The binder, an antibody Fv, covers a patch of strands and neighbouring loops on diadenosine tetraphosphate (Ap4A) hydrolase from Burkholderiales. This surface mixes charged side chains with small hydrophobic ones and histidines.

Target: MHEAPKFRVICAAEAGFPAFYRLVWREHVREFSDLDKEDRMLCMEAVTAVEQGMRELLAPSKINLATLGNVVPHLHWHVIARYDWDSHFPGPVWAGAQRERAQAREAEVAAKLPALETRIIERLRSI

Starting binder: VH: EVKLHQSGAELVNPGASVKISCKAPGYDSEDEFLEWVKQRPGHGLEWIGEILHEFGFENYNEKFKDKATFTADTSSNTAYMQLSSLTSDDSAVYYCAKDYGKYWGQGTTVTVSS VL: DIELTQSPSSMYASLGERVTITCKASQDVSKYLNWFQQKPGKSPKTLIYHSSKRLDGVPSRFSGSGSGQDYSLIISSLEFEDMGIYYCLQNRAFPETFGGGTKLELK

The predicted pose of the binder on its target:
Amino acid sequence: MHEAPKFRVICAAEAGFPAFYRLVWREHVREFSDLDKEDRMLCMEAVTAVEQGMRELLAPSKINLATLGNVVPHLHWHVIARYDWDSHFPGPVWAGAQRERAQAREAEVAAKLPALETRIIERLRSI
Amino acid sequence: EVKLHQSGAELVNPGASVKISCKAPGYDSEDEFLEWVKQRPGHGLEWIGEILHEFGFENYNEKFKDKATFTADTSSNTAYMQLSSLTSDDSAVYYCAKDYGKYWGQGTTVTVSS
Amino acid sequence: DIELTQSPSSMYASLGERVTITCKASQDVSKYLNWFQQKPGKSPKTLIYHSSKRLDGVPSRFSGSGSGQDYSLIISSLEFEDMGIYYCLQNRAFPETFGGGTKLELK
Repeated sequence: MHEAPKFRVICAAEAGFPAFYRLVWREHVREFSDLDKEDRMLCMEAVTAVEQGMRELLAPSKINLATLGNVVPHLHWHVIARYDWDSHFPGPVWAGAQRERAQAREAEVAAKLPALETRIIERLRSI
Repeated sequence: EVKLHQSGAELVNPGASVKISCKAPGYDSEDEFLEWVKQRPGHGLEWIGEILHEFGFENYNEKFKDKATFTADTSSNTAYMQLSSLTSDDSAVYYCAKDYGKYWGQGTTVTVSS
Repeated sequence: DIELTQSPSSMYASLGERVTITCKASQDVSKYLNWFQQKPGKSPKTLIYHSSKRLDGVPSRFSGSGSGQDYSLIISSLEFEDMGIYYCLQNRAFPETFGGGTKLELK
């Protein structure tokens, strides 16, 4: 199902973080400020839709939003569901682990991803 | 300025495979979206699909999911489309393109002998 | 799949003539419609994107308009180099789809 003409939402396969998504701009731009105002607003509405779906279905402790992009210098936003039991909380996912992975809890979150992705698509259609 | 360069024409036997390359000096074909298009006389143009290699993202038109496979070679900054199990219906000109068709390759003619 | 119907399928026109080519989508494409030109033996060249936005380097005689399901490409004063085939493309929904083309020939 096509989510939007100007961006794609991609699930990343990140060990320890089952709900780790990227909103990737389709046209090549490097920086968020390379977008005009209309596209910046569209981009942030799309990020918000992904976050809202996560909050509705996954009950995360916190959502993390970050663009970064040193390795892939093409505009994308990370949208990551964080839990106080995840291996890195309260540190960022790119820092050092602070505890062992809770694989059973991770599997519970992973089982909700099909429903989450349906909800995200529904929300993206209205923006 | 980005100009997409494709590999040369191919004459191939039915049932074989062919691999078409697409490369542009001045952009990273693995970090940016690339799309592929088929053109046959009398059948118009068909979108085959798109790839963003670094994020493992591939999106195929359902009609081509068993026909086309997208790959990339990091060391040469080259994108590829492989067509398998070739038939006469696969005889066409194939294009790579990017940024909603702002940039098009010159096309690669594939002729499947009958 | 979204179908795009171009009209006419072919036409003859004189130098200096105003030419209009239409593209009708089977459903709303919300201005996510592009126009491109293909000359014999050449690769496609995009002229108009997002219904009405002209790509850099495209002559000002080319313009696009439309919304919803109905779109047009206009050449205000036909020149010799404008001969070729014109296509519309929608990128609103997957798969992206093309119109059947309009062949433009000099009278």

All structures and binding effects here are computed, and none has been tested experimentally. Binder residues are marked VH or VL and numbered sequentially along each chain; unmarked residues are the target's. Each mutant is compared with its parent, the best design so far.

## Mutant 1

Would VH Y100→V disrupt binding to the target?

Prediction: No, it enhances binding. In CDR-H3, tyrosine hydrogen-bonds to the P5 backbone and rests against R26. Valine gives up that bond but touches both R26 and E27, while VH N59 gains a hydrogen bond to E3. A compact side chain may fit better here. This mutant becomes the parent.

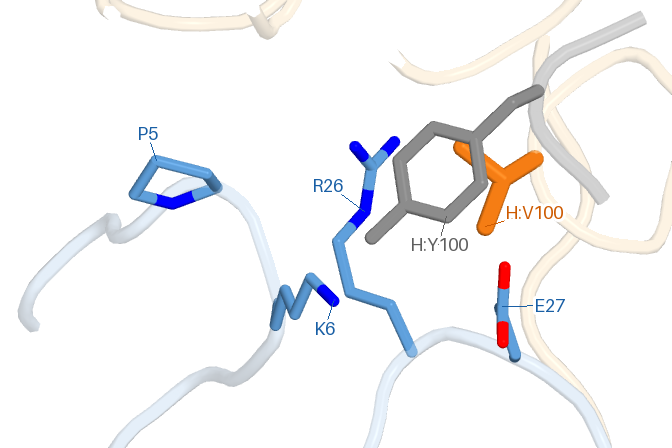
VH Y100→V near P5, K6, R26 and E27, with the old side chain gray, the new one orange and target residues blue. Dashes in these pictures mark polar contacts in a single prediction; some don't hold up in repeat predictions, and the text doesn't count them.

## Mutant 2

How do VH F33→L and VL F94→T together affect affinity?

Prediction: Affinity decreases. The CDR-H1 phenylalanine spans R8, V24, W25 and R26, whereas leucine reaches only R26. VH E50 also loses its salt bridge to R26. These losses seem to outweigh the gains, including a hydrogen bond from VL T94 to E3, which VL F94 merely grazes.

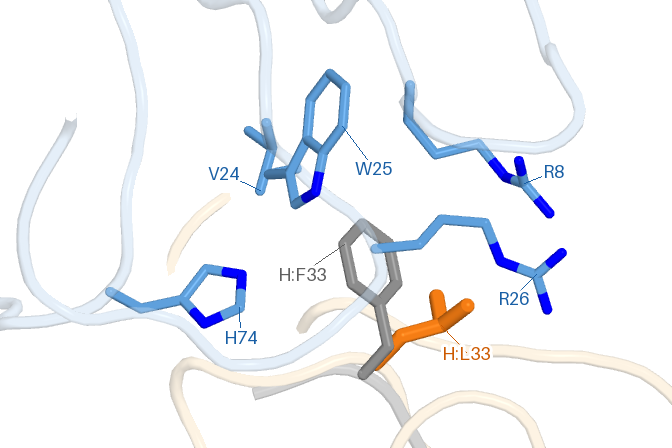
VH F33→L near R8, V24, W25 and R26.

## Mutant 3

Does VH F55→Y reduce binding?

Prediction: Yes, it reduces it greatly. This CDR-H2 ring nestles among I10, R22, V24, V72 and H76. Tyrosine keeps the first three but loses V72 and H76, suggesting that the added hydroxyl fits poorly and displaces the ring.

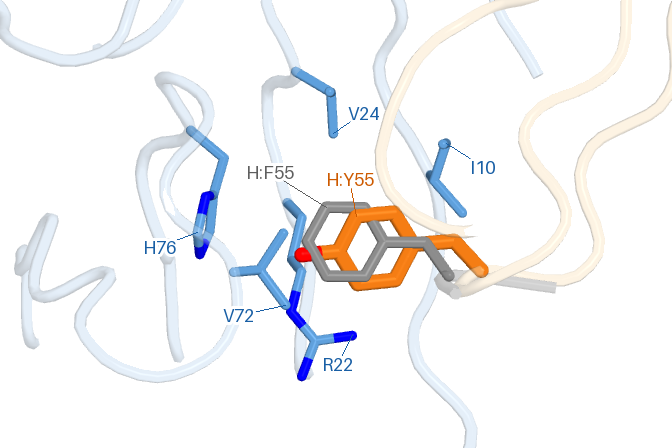
VH F55→Y among I10, R22, V24, V72 and H76.

## Mutant 4

Is my colleague right that VH E54→A binds more poorly than the parent?

Prediction: No, it binds more strongly. Both side chains sit against V72, so the contacts alone do not explain the gain. Alanine may spare the cost of holding a charge beside a hydrophobic residue. The change is carried forward.

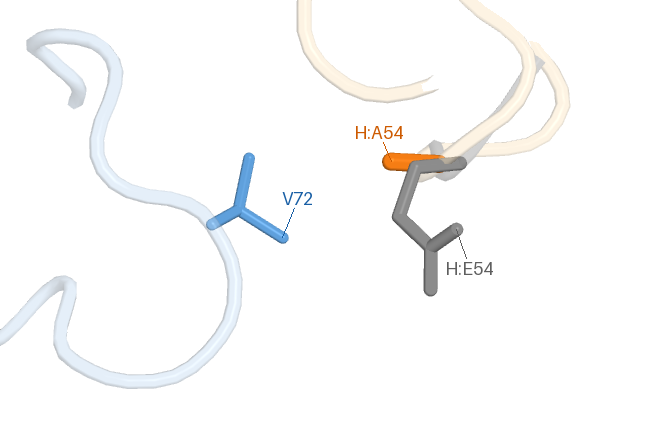
VH E54→A beside V72.

## Mutant 5

Would VH F55→M with VL F94→I disrupt binding?

Prediction: No, binding looks undisturbed. Methionine keeps R22, V72 and H76 and trades V24 for I10, while VL I94 meets E3 as phenylalanine does. A flexible hydrophobic chain apparently can replace the VH ring, at least in this pairing. With no clear gain, the parent stays.

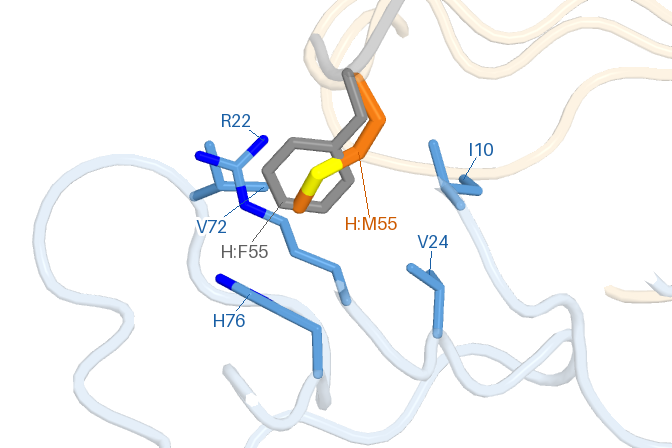
VH F55→M among I10, R22, V24, V72 and H76.

## Mutant 6

What is the effect of VH D31→S with VH E32→A on affinity?

Prediction: Affinity decreases. In CDR-H1, aspartate leans on V72, but serine only brushes H28 and the V72 to H74 loop. Alanine still touches H28 but cannot make glutamate's hydrogen bond to it. Either change could be responsible.

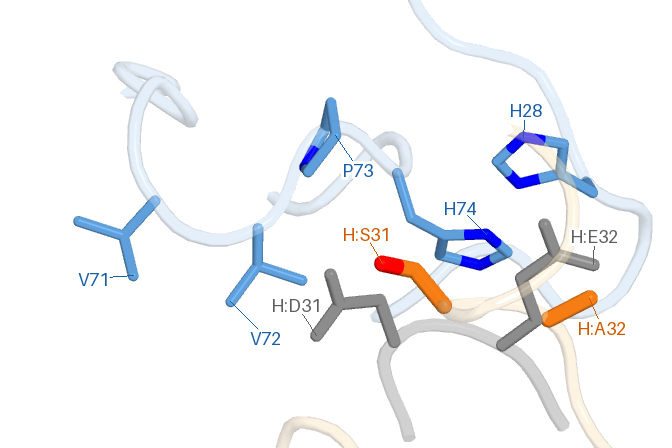
VH D31→S and VH E32→A near H28, V72, P73 and H74.

## Mutant 7

Does VH F57→P reduce binding?

Prediction: Yes, sharply. Phenylalanine covers R8 and I10, while proline keeps only I10, and the hydrogen bond from VH N59 to E3 disappears. Proline probably lacks the reach for R8 and may also distort CDR-H2.

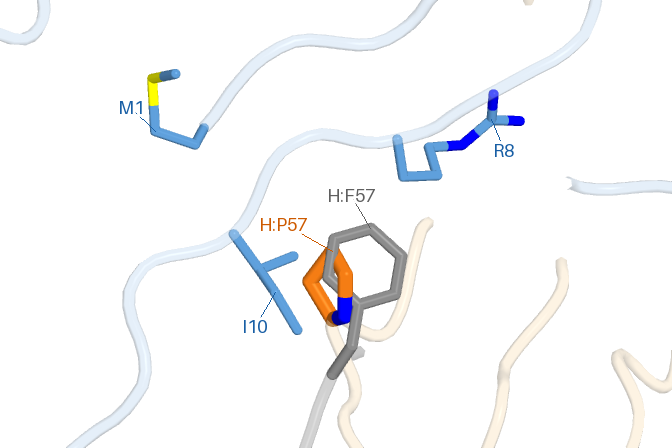
VH F57→P near R8 and I10.

## Mutant 8

My colleague thinks VH F33→L on its own binds more poorly than the parent. Is that true?

Prediction: Yes, and by a wide margin. Leucine loses V24 and only skims R8 and R26. A flat aromatic face can lie against arginines in a way that branched leucine cannot. This change alone could therefore account for the decline in mutant 2.

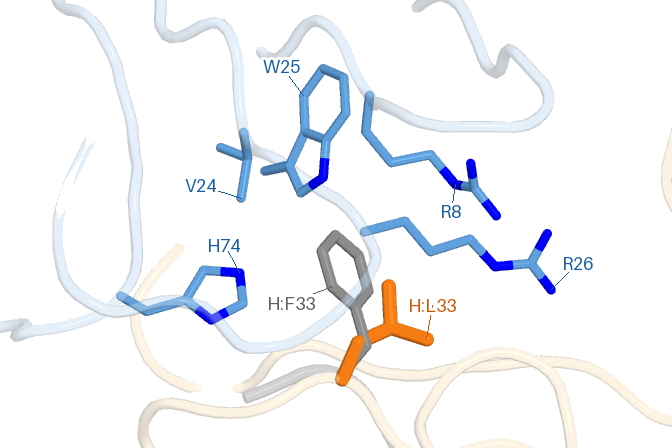
VH F33→L near R8, V24 and R26.

## Mutant 9

Would VH D99→E disrupt binding?

Prediction: Yes, binding is weakened. The CDR-H3 aspartate hydrogen-bonds to the H28 backbone. The longer glutamate loses that bond and presses its negative charge close to E27, which VH V100 no longer touches. Length seems to matter even when charge is conserved.

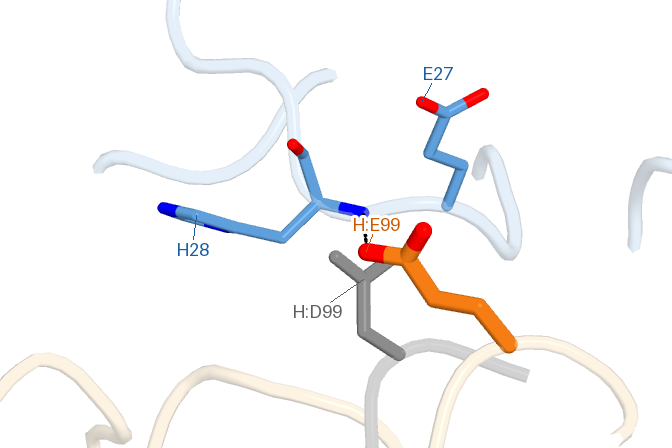
VH D99→E beside E27 and H28.

## Mutant 10

How does affinity respond to VH F33→V with VH F57→R?

Prediction: Affinity falls steeply. No reliable bound arrangement emerges, so new contacts cannot be described. The parent's rings both flank R8 and between them cover I10, V24 and R26. Removing them and adding a positive charge near R8 are plausible causes, but their effects cannot be separated.

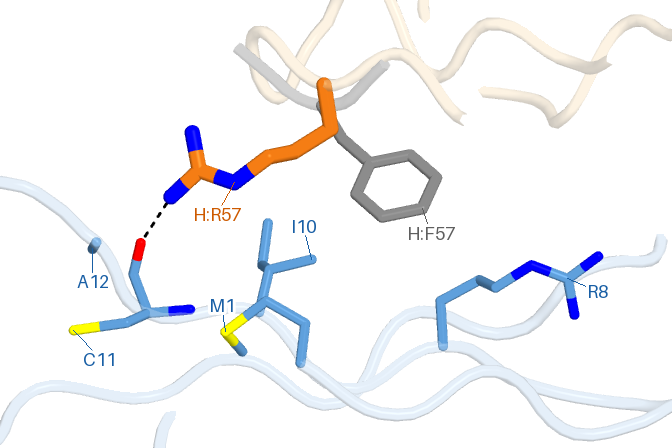
VH F57→R near R8 and I10.

## Mutant 11

Does VH D99→A reduce binding?

Prediction: Yes, it reduces it greatly. Alanine cannot bond to the H28 backbone and makes only glancing contact with E27. VH E32 loses its hydrogen bond to H28 too. Since glutamate also falls short, the short polar aspartate appears to anchor this edge of the interface.

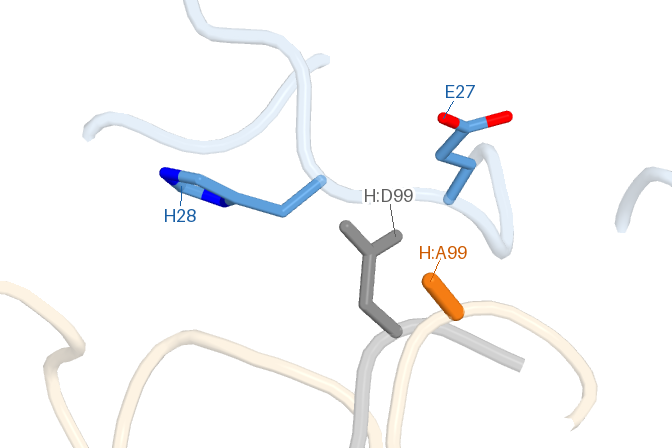
VH D99→A beside E27 and H28.

## Mutant 12

Is it true, as my colleague thinks, that VH F55→D binds more poorly than the parent?

Prediction: Yes, far more poorly. Aspartate forms a salt bridge with R22 and touches I10, but abandons V24, V72 and H76. VH A54 also parts from V72. The charge pair seems a poor exchange for filling this hollow with a hydrophobic group.

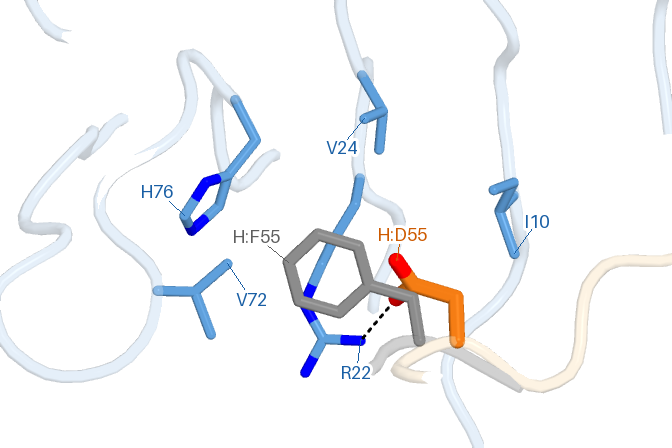
VH F55→D among I10, R22, V24, V72 and H76.

## Mutant 13

Would VH L52→F with VH F57→Y disrupt binding?

Prediction: No, it enhances binding. Leucine touches just V24, whereas the larger VH F52 extends to V72 and H74. VH Y57 still covers R8 and I10 and adds a hydrogen bond to R8, which VL F94 now meets as well. Hydrogen bonds from VH E32 to H28 and VH N59 to E3 are lost. Neither change is tried alone, so the credit belongs to the pair, and both enter the parent.

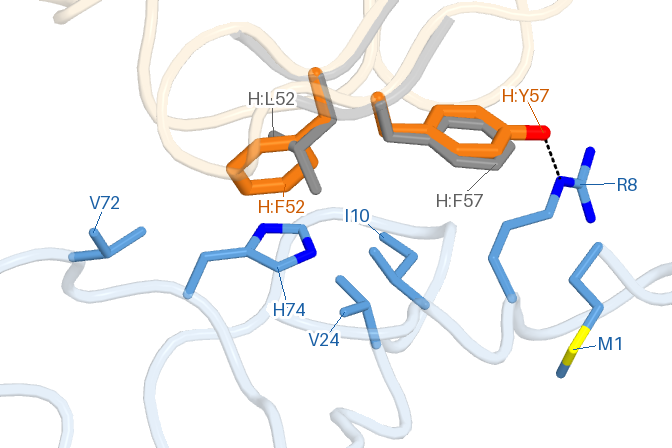
VH L52→F and VH F57→Y near R8, I10, V24, V72 and H74.

## Mutant 14

What do VH Y57→L and VL F94→Y do to affinity?

Prediction: Affinity decreases. Leucine stays against R8 and I10 but cannot hydrogen-bond to R8. In CDR-L3, tyrosine still touches E3 but loses phenylalanine's backbone hydrogen bond to it and its contact with R8. A looser grip on R8 may explain the decline, with either change contributing.

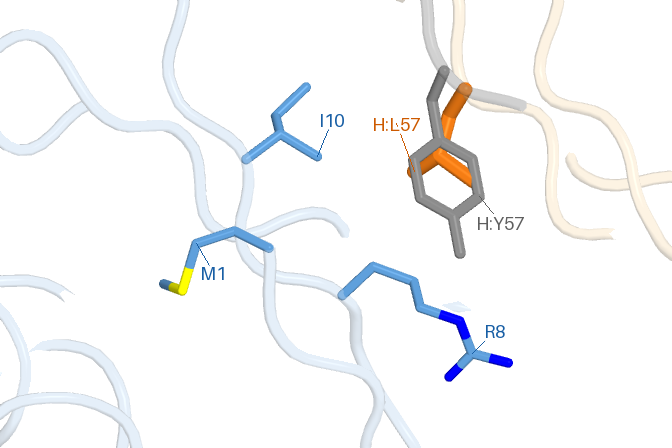
VH Y57→L near R8 and I10.

## Mutant 15

Does VL E96→W reduce binding?

Prediction: Yes, it reduces it. The CDR-L3 glutamate forms a salt bridge with R26. Tryptophan lies against that arginine instead, and VH V100 loses touch with it. Bulk apparently does not make up for the missing charge.

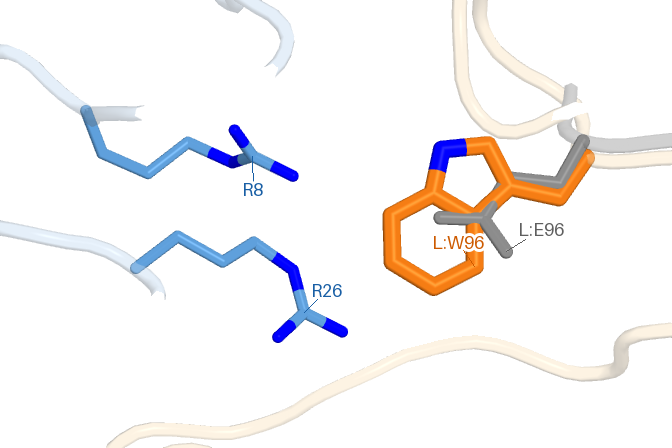
VL E96→W near R8 and R26.

## Mutant 16

My colleague expects VH F33→G with VL E96→D to bind more poorly than the parent. Do you agree?

Prediction: Yes, it binds much more weakly. Aspartate preserves the R26 salt bridge, but glycine makes no lasting contact where the ring covers R8, V24 and R26. VH F52 also loses V72, and VL F94 loses R8. Given mutant 8, the missing ring is the likelier cause, although the aspartate is not tried alone.

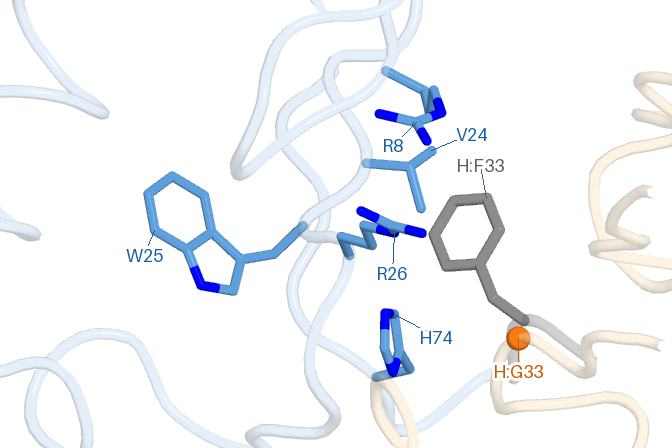
VH F33→G near R8, V24 and R26.

## What the target wants

The best design is mutant 13, which carries VH L52→F, E54→A, F57→Y and Y100→V. It is predicted to bind far better than the starting binder, with a confidently modelled interface.

Final binder: VH: EVKLHQSGAELVNPGASVKISCKAPGYDSEDEFLEWVKQRPGHGLEWIGEIFHAFGYENYNEKFKDKATFTADTSSNTAYMQLSSLTSDDSAVYYCAKDVGKYWGQGTTVTVSS VL: DIELTQSPSSMYASLGERVTITCKASQDVSKYLNWFQQKPGKSPKTLIYHSSKRLDGVPSRFSGSGSGQDYSLIISSLEFEDMGIYYCLQNRAFPETFGGGTKLELK

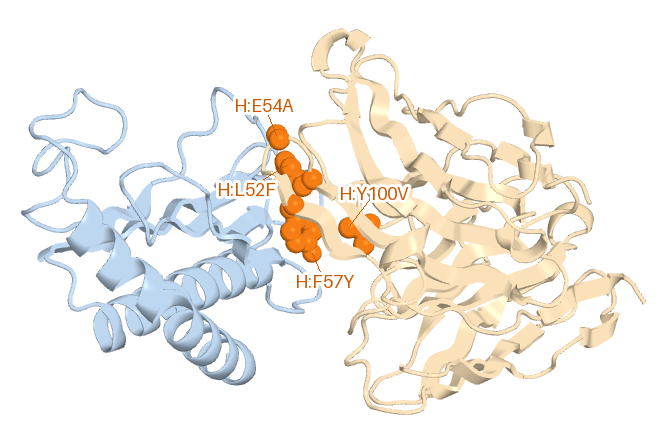
The final complex, with the target pale blue, the binder pale orange and side chains that differ from the start as orange spheres.

The predictions favor aromatic rings over the target's strands, with acids around its arginines. VH F33 is central, covering R8, V24 and R26, and every design that shrinks it fares worse. VL E96 is best kept acidic for R26, alongside the unvaried salt bridges from VH E35 to R26, VH E50 to R8 and R26, and VH K102 to E27.

In CDR-H2, the models favor a hydrophobic side chain at VH 55, phenylalanine or possibly methionine, and small, uncharged alanine at VH 54. VH F52 and VH Y57 are favored as a pair, the first reaching V72 and H74 and the second bonding to R8. In CDR-H3, the preference is for aspartate at VH 99, bonded to the H28 backbone, and compact valine at VH 100.

The predictions argue against a hydroxyl or negative charge at VH 55, proline at VH 57, lengthening or trimming VH D99, shortening VH D31 and VH E32 together, and trading the VL E96 salt bridge for bulk.